# Nanobody replacements against a Fusarium sambucinum protein

The target is a protein from the Fusarium sambucinum species complex, listed as "Chromosome 4, complete genome".

Target sequence: MYTAPGILTLTGSNRMTLTFIIDDVHFTLTGNINPAMPPFKANQVILTYNNVHELSSTVSFEGQIGPNNFKLNLENGVTAEGYLDFPISPASRISGSGTWSQN

Starting nanobody, numbered sequentially rather than by an antibody scheme: EVQLVESGGGVVQPGGSLRLSCAASGFTVLPIMMYWYRQAAGIERELIASINTVGRAFYVDSVKGRFTISRDNSENTMYLQMNSLRAEDTGLYYCAAMTWDVVRNRPKLYWGQGTLVTVSS

This is the structural model for those sequences.
């Protein structure tokens, strides 16, 4: 079980980007959520994973965002959780899919 | 030039306490996150605690209740108070700091060189 630090941003109404740093490599999950939400950011995010190969391909996810924190569960068992920079009320259960990239 | 310098490591008996410090310099803005990591021999470096600019802390379960992270934004220094130390806490303790890289529009992580903590019976 490993962890990595990162951030989450939601732009527009549904475009979600998570970026994590592992050994100076950026692993980014970019995807869309449903339902739409107001834009937000979380600078205090922790990714939990068992193997770096889990951070690849297209994955689905579900989770809860707000009021003060969030948690996303990816279909392969990877999780991302943290605190929102500013609270969002009411909390929203969301789902979506995204694609990992690295650079 | 950005630098992170850890201090306060040493040898301590089980049940003892240590206080680690991480002095940060060369940052033009306050780091958005600071972290303590540790690395035991033969194991990958693991995150153990983090703290944001307003003092909100996270801890992994293995240190929760025993370790306290704090930061002094005016001195740009982070601390780790380690109580009730155990043999499994032995390792090299690293400070890390995250900033936003405006040029690349992504976070950047900086590392210290580490301070050694040895818990021996």
């Amino acid at each position: 079980m490993y962890t990595a630090p990162g951030i989450l941003t939601l732009t527009g109404s549904n475009r979600m980007t998570l970026t994590f740093i592992i050994d100076d490599v950026h692993f980014t999950l970019t995807g869309n959520i449903n339902p739409a939400m107001p834009p937000f950011k979380a600078n205090q995010v922790i990714l939990t994973y068992n193997n770096v190969h889990e951070l690849s391909s297209t994955v689905s996810f579900e989770g809860q965002i707000g009021p003060n924190n969030f948690k996303l569960n990816l279909e392969n068992g990877v999780t991302a959780e943290g605190y929102l920079d500013f609270p969002i009320s009411p909390a929203s259960r969301i789902s979506g899919s995204g694609t990992w990239s690295q650079n | 030039e950005v630098q992170l310098v850890e201090s306060g490591g040493g040898v301590v008996q089980p049940g003892g306490s240590l206080r680690l410090s991480c002095a940060a310099s060369g940052f033009t803005v306050l780091p958005i996150m600071m972290y303590w990591y540790r690395q035991a021999a033969g194991i990958e470096r693991e995150l153990i605690a983090s703290i944001n600019t307003v003092g909100r802390a996270f801890y992994v379960d293995s240190v929760k209740g025993r370790f306290t992270i704090s930061r002094d934004n005016s001195e740009n220094t982070m601390y780790l108070q380690m109580n009730s130390l155990r043999a499994e806490d032995t390792g090299l303790y690293y400070c890390a700091a995250m900033t936003w890289d405006v040029v690349r529009n992504r976070p950047k992580l900086y590392w210290g060189q580490g301070t050694l903590v040895t818990v021996s019976s």

All structures and outcomes here are computed predictions, and none has been confirmed by experiment.

## 1. Y35F/R56G

Binder Tyr35 in CDR1 rests on target Pro5, while Arg56 in CDR2 lies against target Tyr83 and forms a backbone hydrogen bond to Gln44. Were the binder to carry Y35F/R56G, how would it fare against the starting design?

Likely far worse, so the start remains the working design. No reliable bound arrangement emerges, leaving no contacts to show which replacement is responsible.

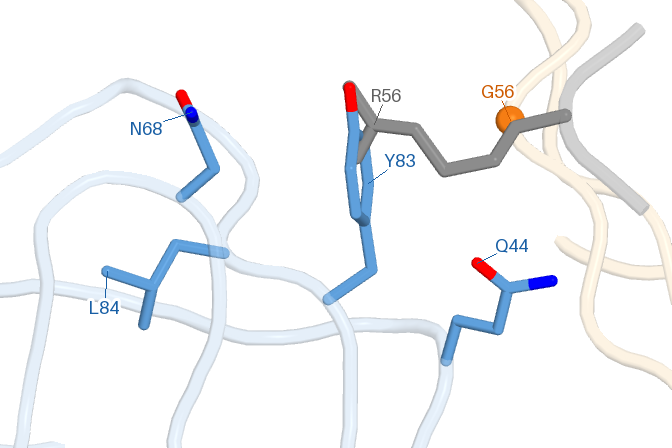
R56G near target Gln44, Tyr83 and Leu84, with the old side chain gray, the new one orange and target residues blue. Each close-up shows one of several predicted models, with close polar atoms joined by dashes; only those that persist from model to model count as bonds in the text.

## 2. I32F/F58L

Binder Ile32 in CDR1 touches target Asn43, and Phe58 in CDR2 touches target Ile46. Is I32F/F58L a gain or a loss for binding?

A predicted gain, and this mutant becomes the working design. Phe32 adds target Ile7 to its contacts, and Leu58 meets target Gln44, Ile46 and Tyr83. Framework Tyr37 and Leu47 reach target Pro5, and Leu47's backbone bonds to target Thr3, suggesting that the pair seats the binder more closely.

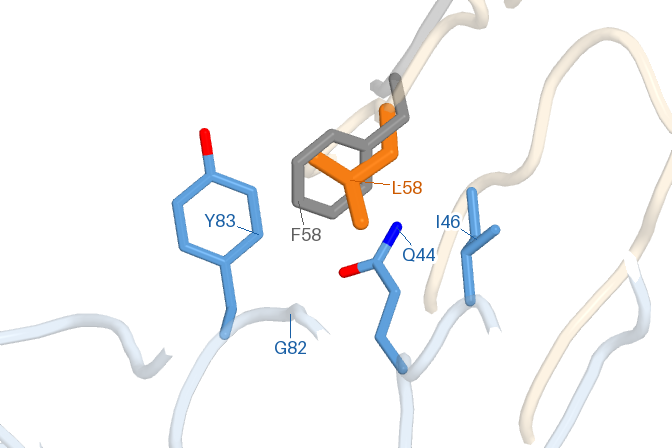
F58L beside target Gln44, Ile46 and Tyr83.

## 3. Y35Q/M98Y

Binder Tyr35 and CDR3's Met98 both lean on target Pro5. What happens to binding with Y35Q/M98Y?

It is predicted to deteriorate sharply, and the mutant is dropped. The binder cannot be placed with confidence. Proline's nonpolar ring may be poorly served by a polar glutamine, a bulkier tyrosine, or both.

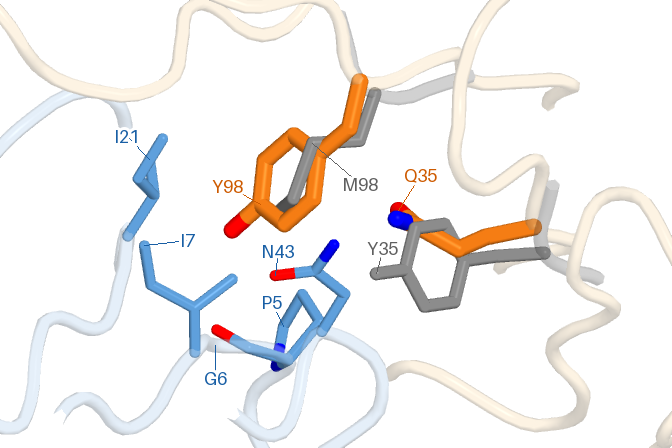
Y35Q/M98Y around target Pro5, Gly6 and Ile7.

## 4. M33Q/N52G

Binder Met33 in CDR1 contacts target Asn43 and Gln44, while Asn52 in CDR2 only grazes Gln44. Is it true that M33Q/N52G would leave binding unaffected?

No, predicted binding rises, and both replacements join the working design. Their own contacts are unchanged, but binder Ala57 gains a backbone hydrogen bond to target Tyr83. Glycine's small size may let CDR2 settle closer, though Gln33 could also suit its polar neighbors.

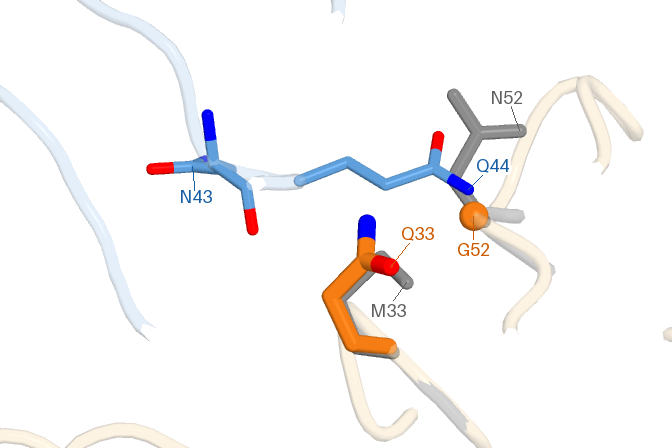
M33Q/N52G beside target Asn43 and Gln44.

## 5. F32W/S50H

Binder Phe32 now lacks a steady contact, while Ser50 in CDR2 hydrogen-bonds to target Gln44 through both backbone and side chain. Is F32W/S50H a mutant you would regret ordering?

Probably, as modelled binding gets much worse, and it is set aside. Trp32 reaches target Ile7 and Asn43. His50 touches target Gln44 and Ile46 but keeps only the side-chain bond. Binder Ala57 loses its bond and CDR3 loses some packing, possibly because the larger rings displace the binder.

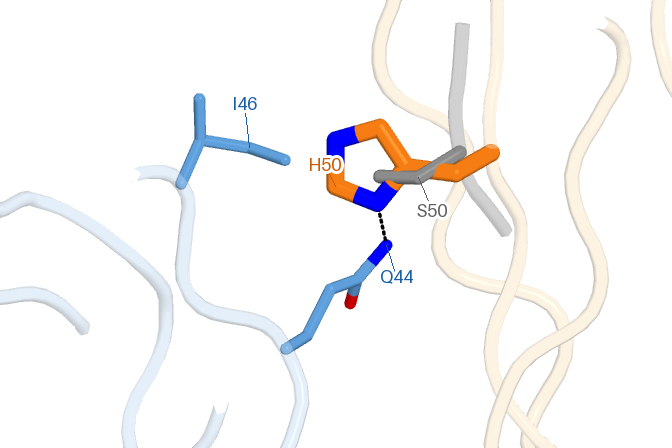
S50H beside target Gln44 and Ile46.

## 6. F32I/L58Y

Binder Phe32 has no regular partner, whereas Leu58 sits against target Gln44, Ile46 and Tyr83. Is F32I/L58Y likely to make the binder stickier?

No, it is predicted to be less sticky, and the working design stands. Ile32 touches target Asn43 and binder Gln33 gains a bond to Gln44, but Tyr58 retains only Ile46, and binder Ala57's bond disappears. Tyrosine may fit this spot less well.

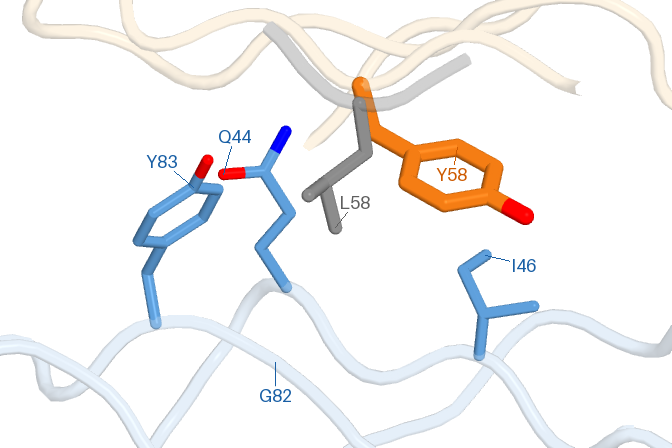
L58Y among target Gln44, Ile46 and Tyr83.

## 7. M98R/P107L

In CDR3, Met98 touches target Pro5, while Pro107 nestles among target Ile7, Thr19, Ile21 and His26, its backbone bonded to the histidine. How would M98R/P107L fare relative to the working design?

Likely far worse, so neither replacement stays. No dependable complex is predicted. A charge beside nonpolar Pro5, or the loss of proline's rigidity in the loop, could be responsible.

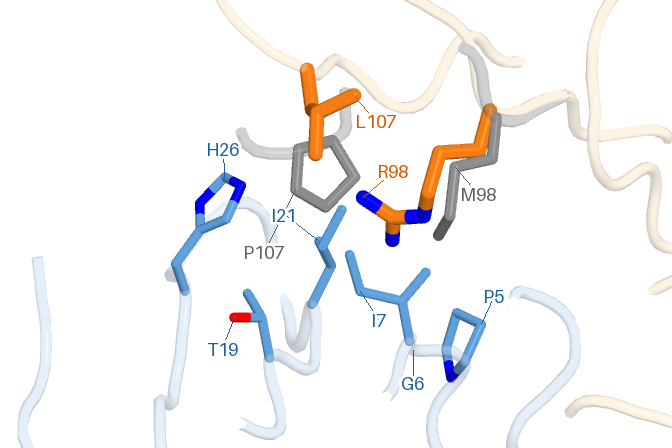
M98R/P107L laid onto the working design's pose, near target Pro5, Ile7, Ile21 and His26.

## 8. F32I/G52N

Binder Phe32 makes no lasting contact, and Gly52 just brushes target Gln44. Would you call F32I/G52N a gain or a loss?

Seemingly a large loss in predicted binding, and it is discarded. Ile32 hardly reaches target Asn43. Asn52 presses against Gln44 and hydrogen-bonds to it, yet binder Ala57 loses its bond to target Tyr83. The added side chain may cost more in backbone fit than it repays.

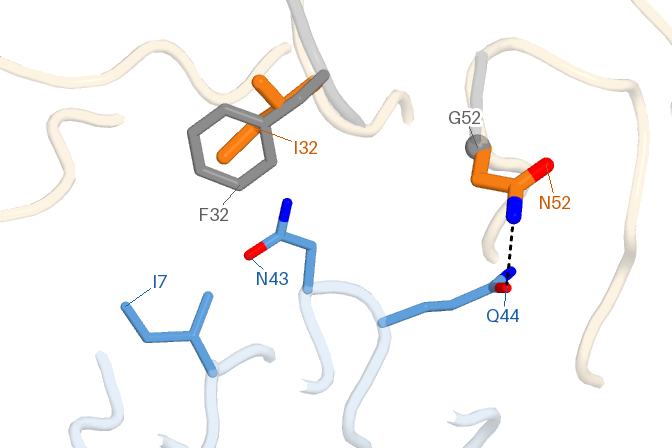
F32I/G52N near target Ile7, Asn43 and Gln44.

## 9. R56E/R106K

Binder Arg56 bonds through its backbone to target Gln44, lies on Tyr83 and bonds to Leu84's backbone. CDR3's Arg106 touches target His26 and bonds to Asn103. What happens to binding with R56E/R106K?

It is expected to deteriorate greatly, so both arginines stay. Glu56 keeps only the Gln44 bond, Lys106 keeps only the His26 contact, and binder Ala57's bond goes. Glutamate cannot donate a hydrogen bond as arginine does, and lysine may lack the reach.

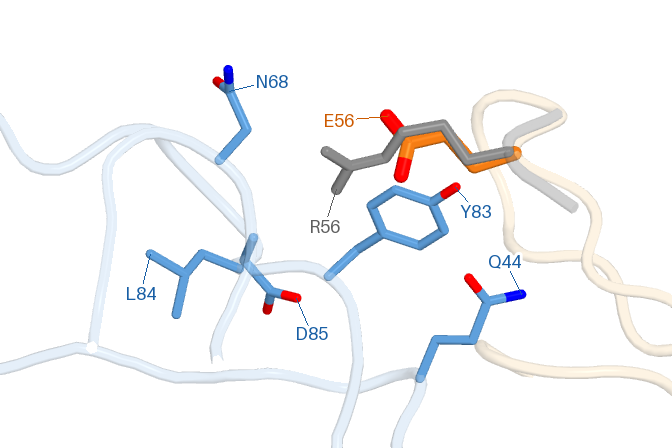
R56E near target Gln44, Tyr83, Leu84 and Asp85.

## 10. R56F/R106Y

Binder Arg56 and Arg106 lie against target Tyr83 and His26 and bond to Leu84 and Asn103, respectively. Would R56F/R106Y leave binding unaffected?

No, computed binding drops steeply, and the mutant is rejected. Phe56 and Tyr106 preserve the packing, and the backbone bond to target Gln44 survives. Both side-chain bonds vanish, along with binder Ala57's bond, suggesting that packing alone is insufficient.

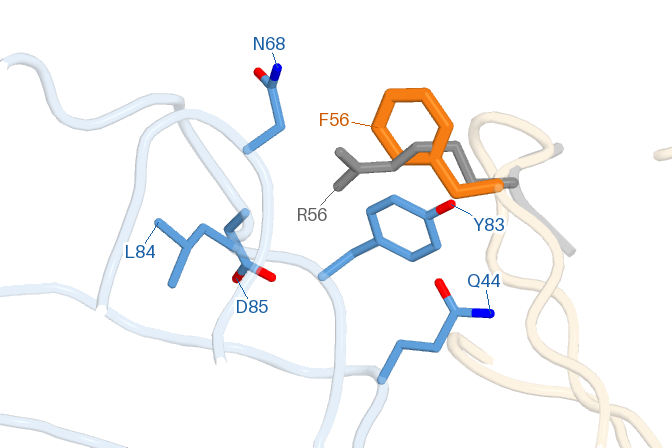
R56F beside target Gln44, Tyr83 and Leu84.

## 11. R56K/R106Y

Binder Arg56 engages target Gln44, Tyr83 and Leu84, and Arg106 engages target His26 and Asn103. Would you regret ordering R56K/R106Y?

Probably, since predicted binding is much worse, and the working design is unchanged. The same contacts survive and the same bonds break as in the previous mutant. Positive charge at position 56 is apparently not enough, although the shared R106Y could explain both results.

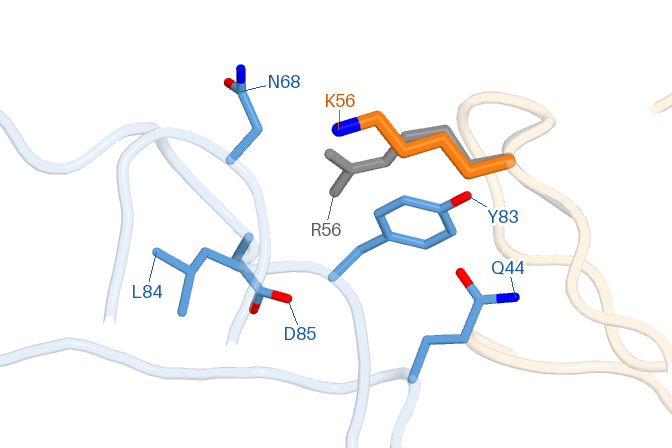
R56K near target Tyr83, Leu84 and Asp85.

## 12. Y35R/R56Q

Binder Tyr35 covers target Pro5, and Arg56 meets target Gln44, Tyr83 and Leu84. Is Y35R/R56Q likely to make the binder stickier?

No, it is predicted to be far less sticky and is not kept. Its placement is too uncertain for contacts to be read. Charge next to Pro5 and a shorter side chain at position 56 are both plausible causes.

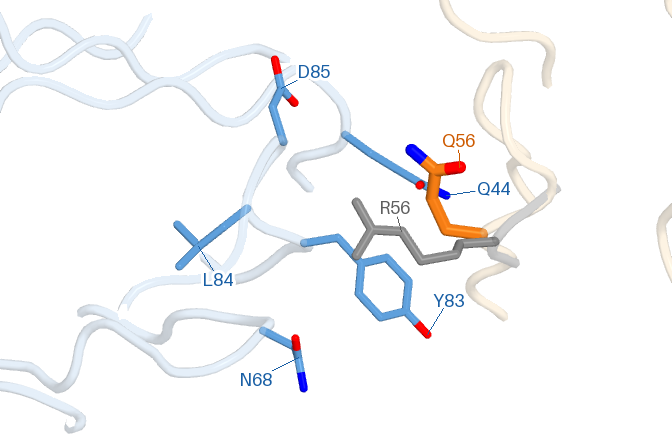
R56Q laid onto the working design's pose, near target Gln44, Tyr83 and Leu84.

## 13. F32W/I51V

Binder Phe32 has no stable contact, and Ile51 in CDR2 skims target Gln44. Were the binder to carry F32W/I51V, how would it compare with the working design?

Likely worse, so it is left behind. Val51 still skims Gln44. Trp32 meets target Ile7 and Asn43 while binder Trp100 loses Ile7, so the two tryptophans may compete for one surface.

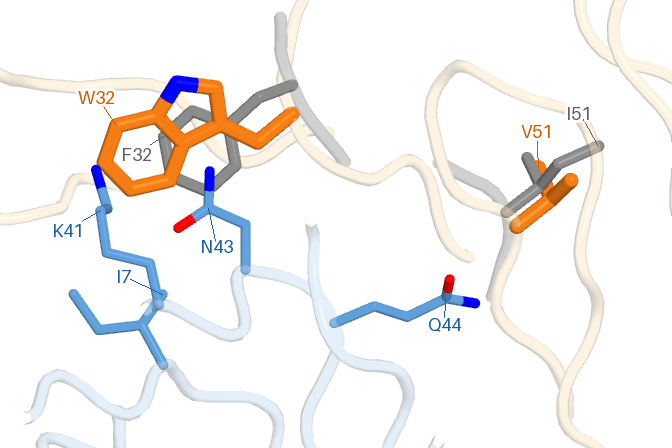
F32W/I51V near target Ile7, Asn43 and Gln44.

## 14. R56T/L58V

Binder Arg56 and Leu58 both contact target Gln44 and Tyr83, and also reach Leu84 and Ile46, respectively. Is R56T/L58V a gain or a loss?

A predicted loss, and neither replacement is kept. Thr56 retains only Tyr83, and Val58 lets go of Ile46. Binder Ala57's bond is lost, as is Pro107's packing against target Ile21 and His26. The shorter side chains may not span this surface.

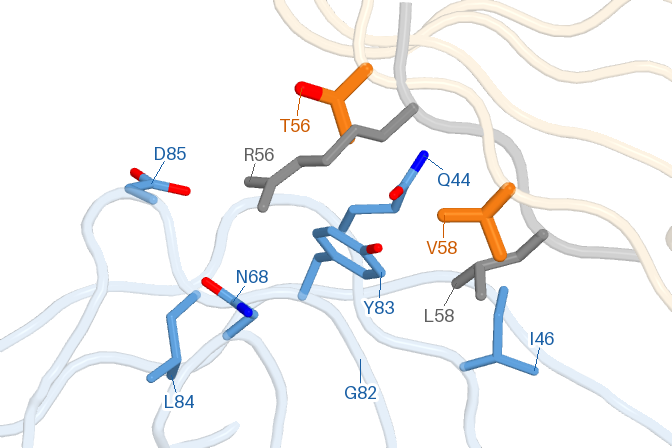
R56T/L58V among target Gln44, Ile46, Tyr83 and Leu84.

## 15. L58G/R106S

Binder Leu58 touches target Gln44, Ile46 and Tyr83, and Arg106 contacts target His26 and Asn103. What becomes of binding with L58G/R106S?

It is predicted to weaken severely, and the mutant is dropped. Gly58 scarcely reaches Gln44, Ser106 only brushes His26, and binder Ser50 and Ala57 lose their backbone bonds. Removing so much side chain probably leaves the interface poorly supported.

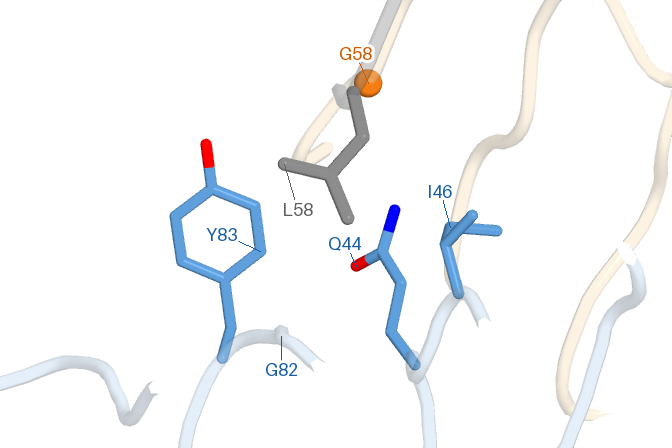
L58G beside target Gln44, Ile46 and Tyr83.

## 16. Y35V/L58W

Binder Tyr35 rests on target Pro5, and Leu58 on target Gln44, Ile46 and Tyr83. Is it true that Y35V/L58W would leave binding unaffected?

No, predicted binding rises, making this the working design. Val35 only grazes Pro5, while Trp58 spans target Thr3 and Ile46. Binder Gln33 bonds to target Gly6's backbone and Met98 touches that glycine, though Gln33's packing on target Asn43 and Pro107's on target Ile21 lapse. Valine may allow a closer approach while the broad indole bridges two target strands.

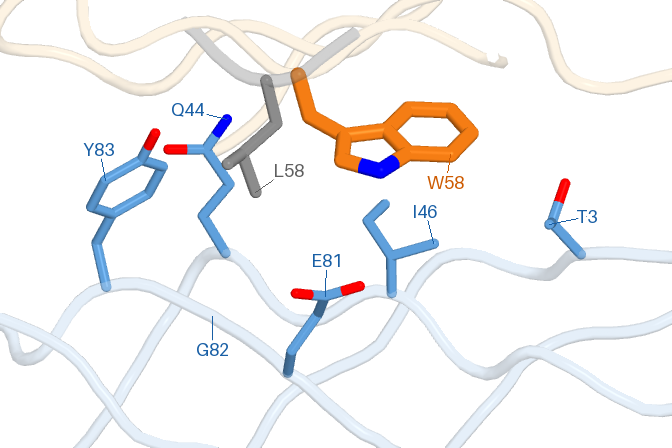
L58W near target Thr3, Ile46 and Tyr83.

## 17. F32W/V35Y

Binder Phe32 now lies against target Ile7 and Asn43, and Val35 lightly touches target Pro5. Is F32W/V35Y an order you would regret?

Probably, because modelled binding falls a long way, and the working design stands. Trp32 keeps both contacts, Tyr35 regains Pro5, and binder Gln33 again packs against Asn43. However, binder Leu47 loses target Ala4 and Pro5, and Gly52 loses a backbone bond to target Gln44. The added bulk may prop the surfaces apart.

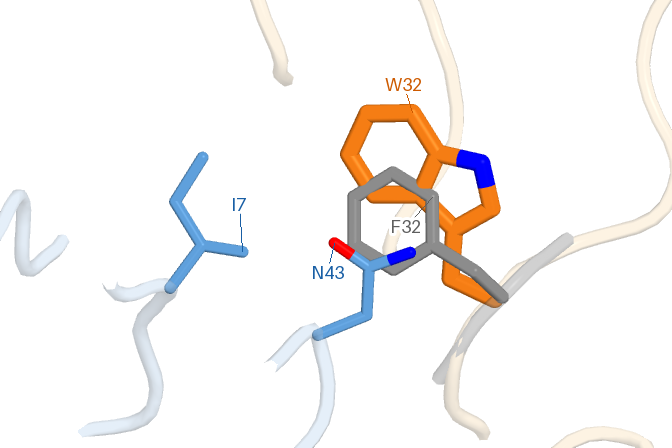
F32W beside target Ile7 and Asn43.

## 18. G52Y/L109V

Binder Gly52 bonds through its backbone to target Gln44, and Leu109 in CDR3 touches target Ile21. Is G52Y/L109V likely to make the binder stickier?

No, it is expected to be much less sticky and is not adopted. No convincing bound structure emerges. Tyrosine may crowd CDR2's approach, or valine may fall short of Ile21.

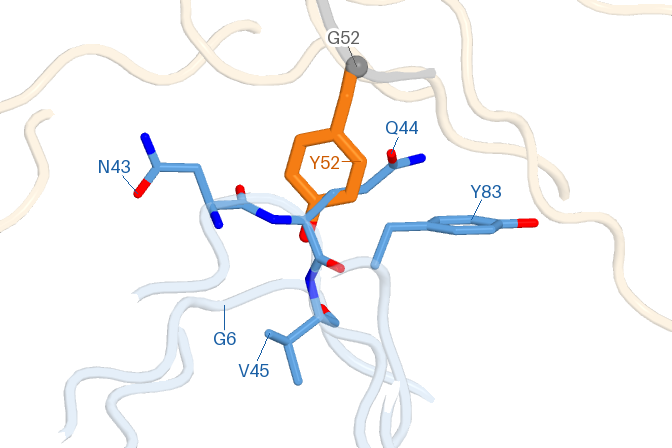
G52Y laid onto the working design's pose, near target Asn43, Gln44 and Val45.

## The best design and what the target favors

Mutant 16 is the best overall. It carries I32F/M33Q/Y35V/N52G/F58W relative to the start, is predicted to bind far better, and has a confidently modelled interface.

Final sequence: EVQLVESGGGVVQPGGSLRLSCAASGFTVLPFQMVWYRQAAGIERELIASIGTVGRAWYVDSVKGRFTISRDNSENTMYLQMNSLRAEDTGLYYCAAMTWDVVRNRPKLYWGQGTLVTVSS

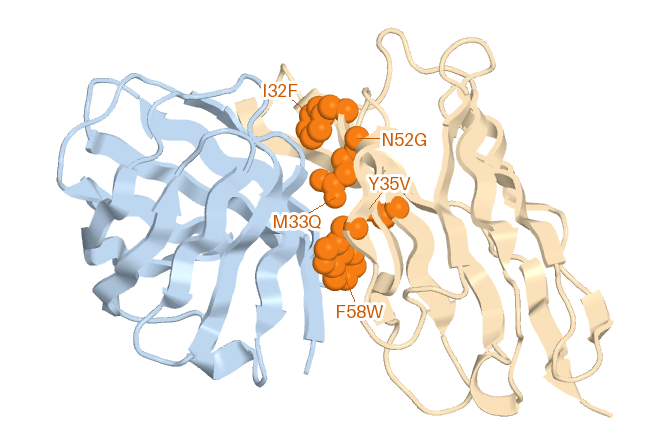
The final complex, with the target pale blue, the binder pale orange and side chains that differ from the start as orange spheres.

Because the replacements come in pairs, preferences at single positions are inferences. The predictions favor a CDR2 that lies close to the target, with the backbones of Ser50, Gly52 and Arg56 bonded to target Gln44, and that of Ala57 to target Tyr83. That fit goes with small residues at 50 and 52, arginine at 56, and tryptophan or leucine at 58 against target Ile46.

In CDR1, they favor Phe32 against target Ile7 and Asn43, polar Gln33 for hydrogen bonding, and compact Val35. Nonpolar binder residues cover the rest: Leu47 on target Thr3, Ala4 and Pro5, and Met98, Trp100, Pro107 and Leu109 across target Pro5, Ile7 and Ile21. Binder Arg106 stays beside target His26.

The predictions disfavor mutants with tryptophan at binder position 32, larger residues at 50 or 52, glutamine or arginine at 35, or glycine, valine or tyrosine at 58. Every mutant that replaces Arg56, Met98, Arg106, Pro107 or Leu109 also fares worse. A new side-chain contact is seldom favored when it costs the binder a backbone hydrogen bond.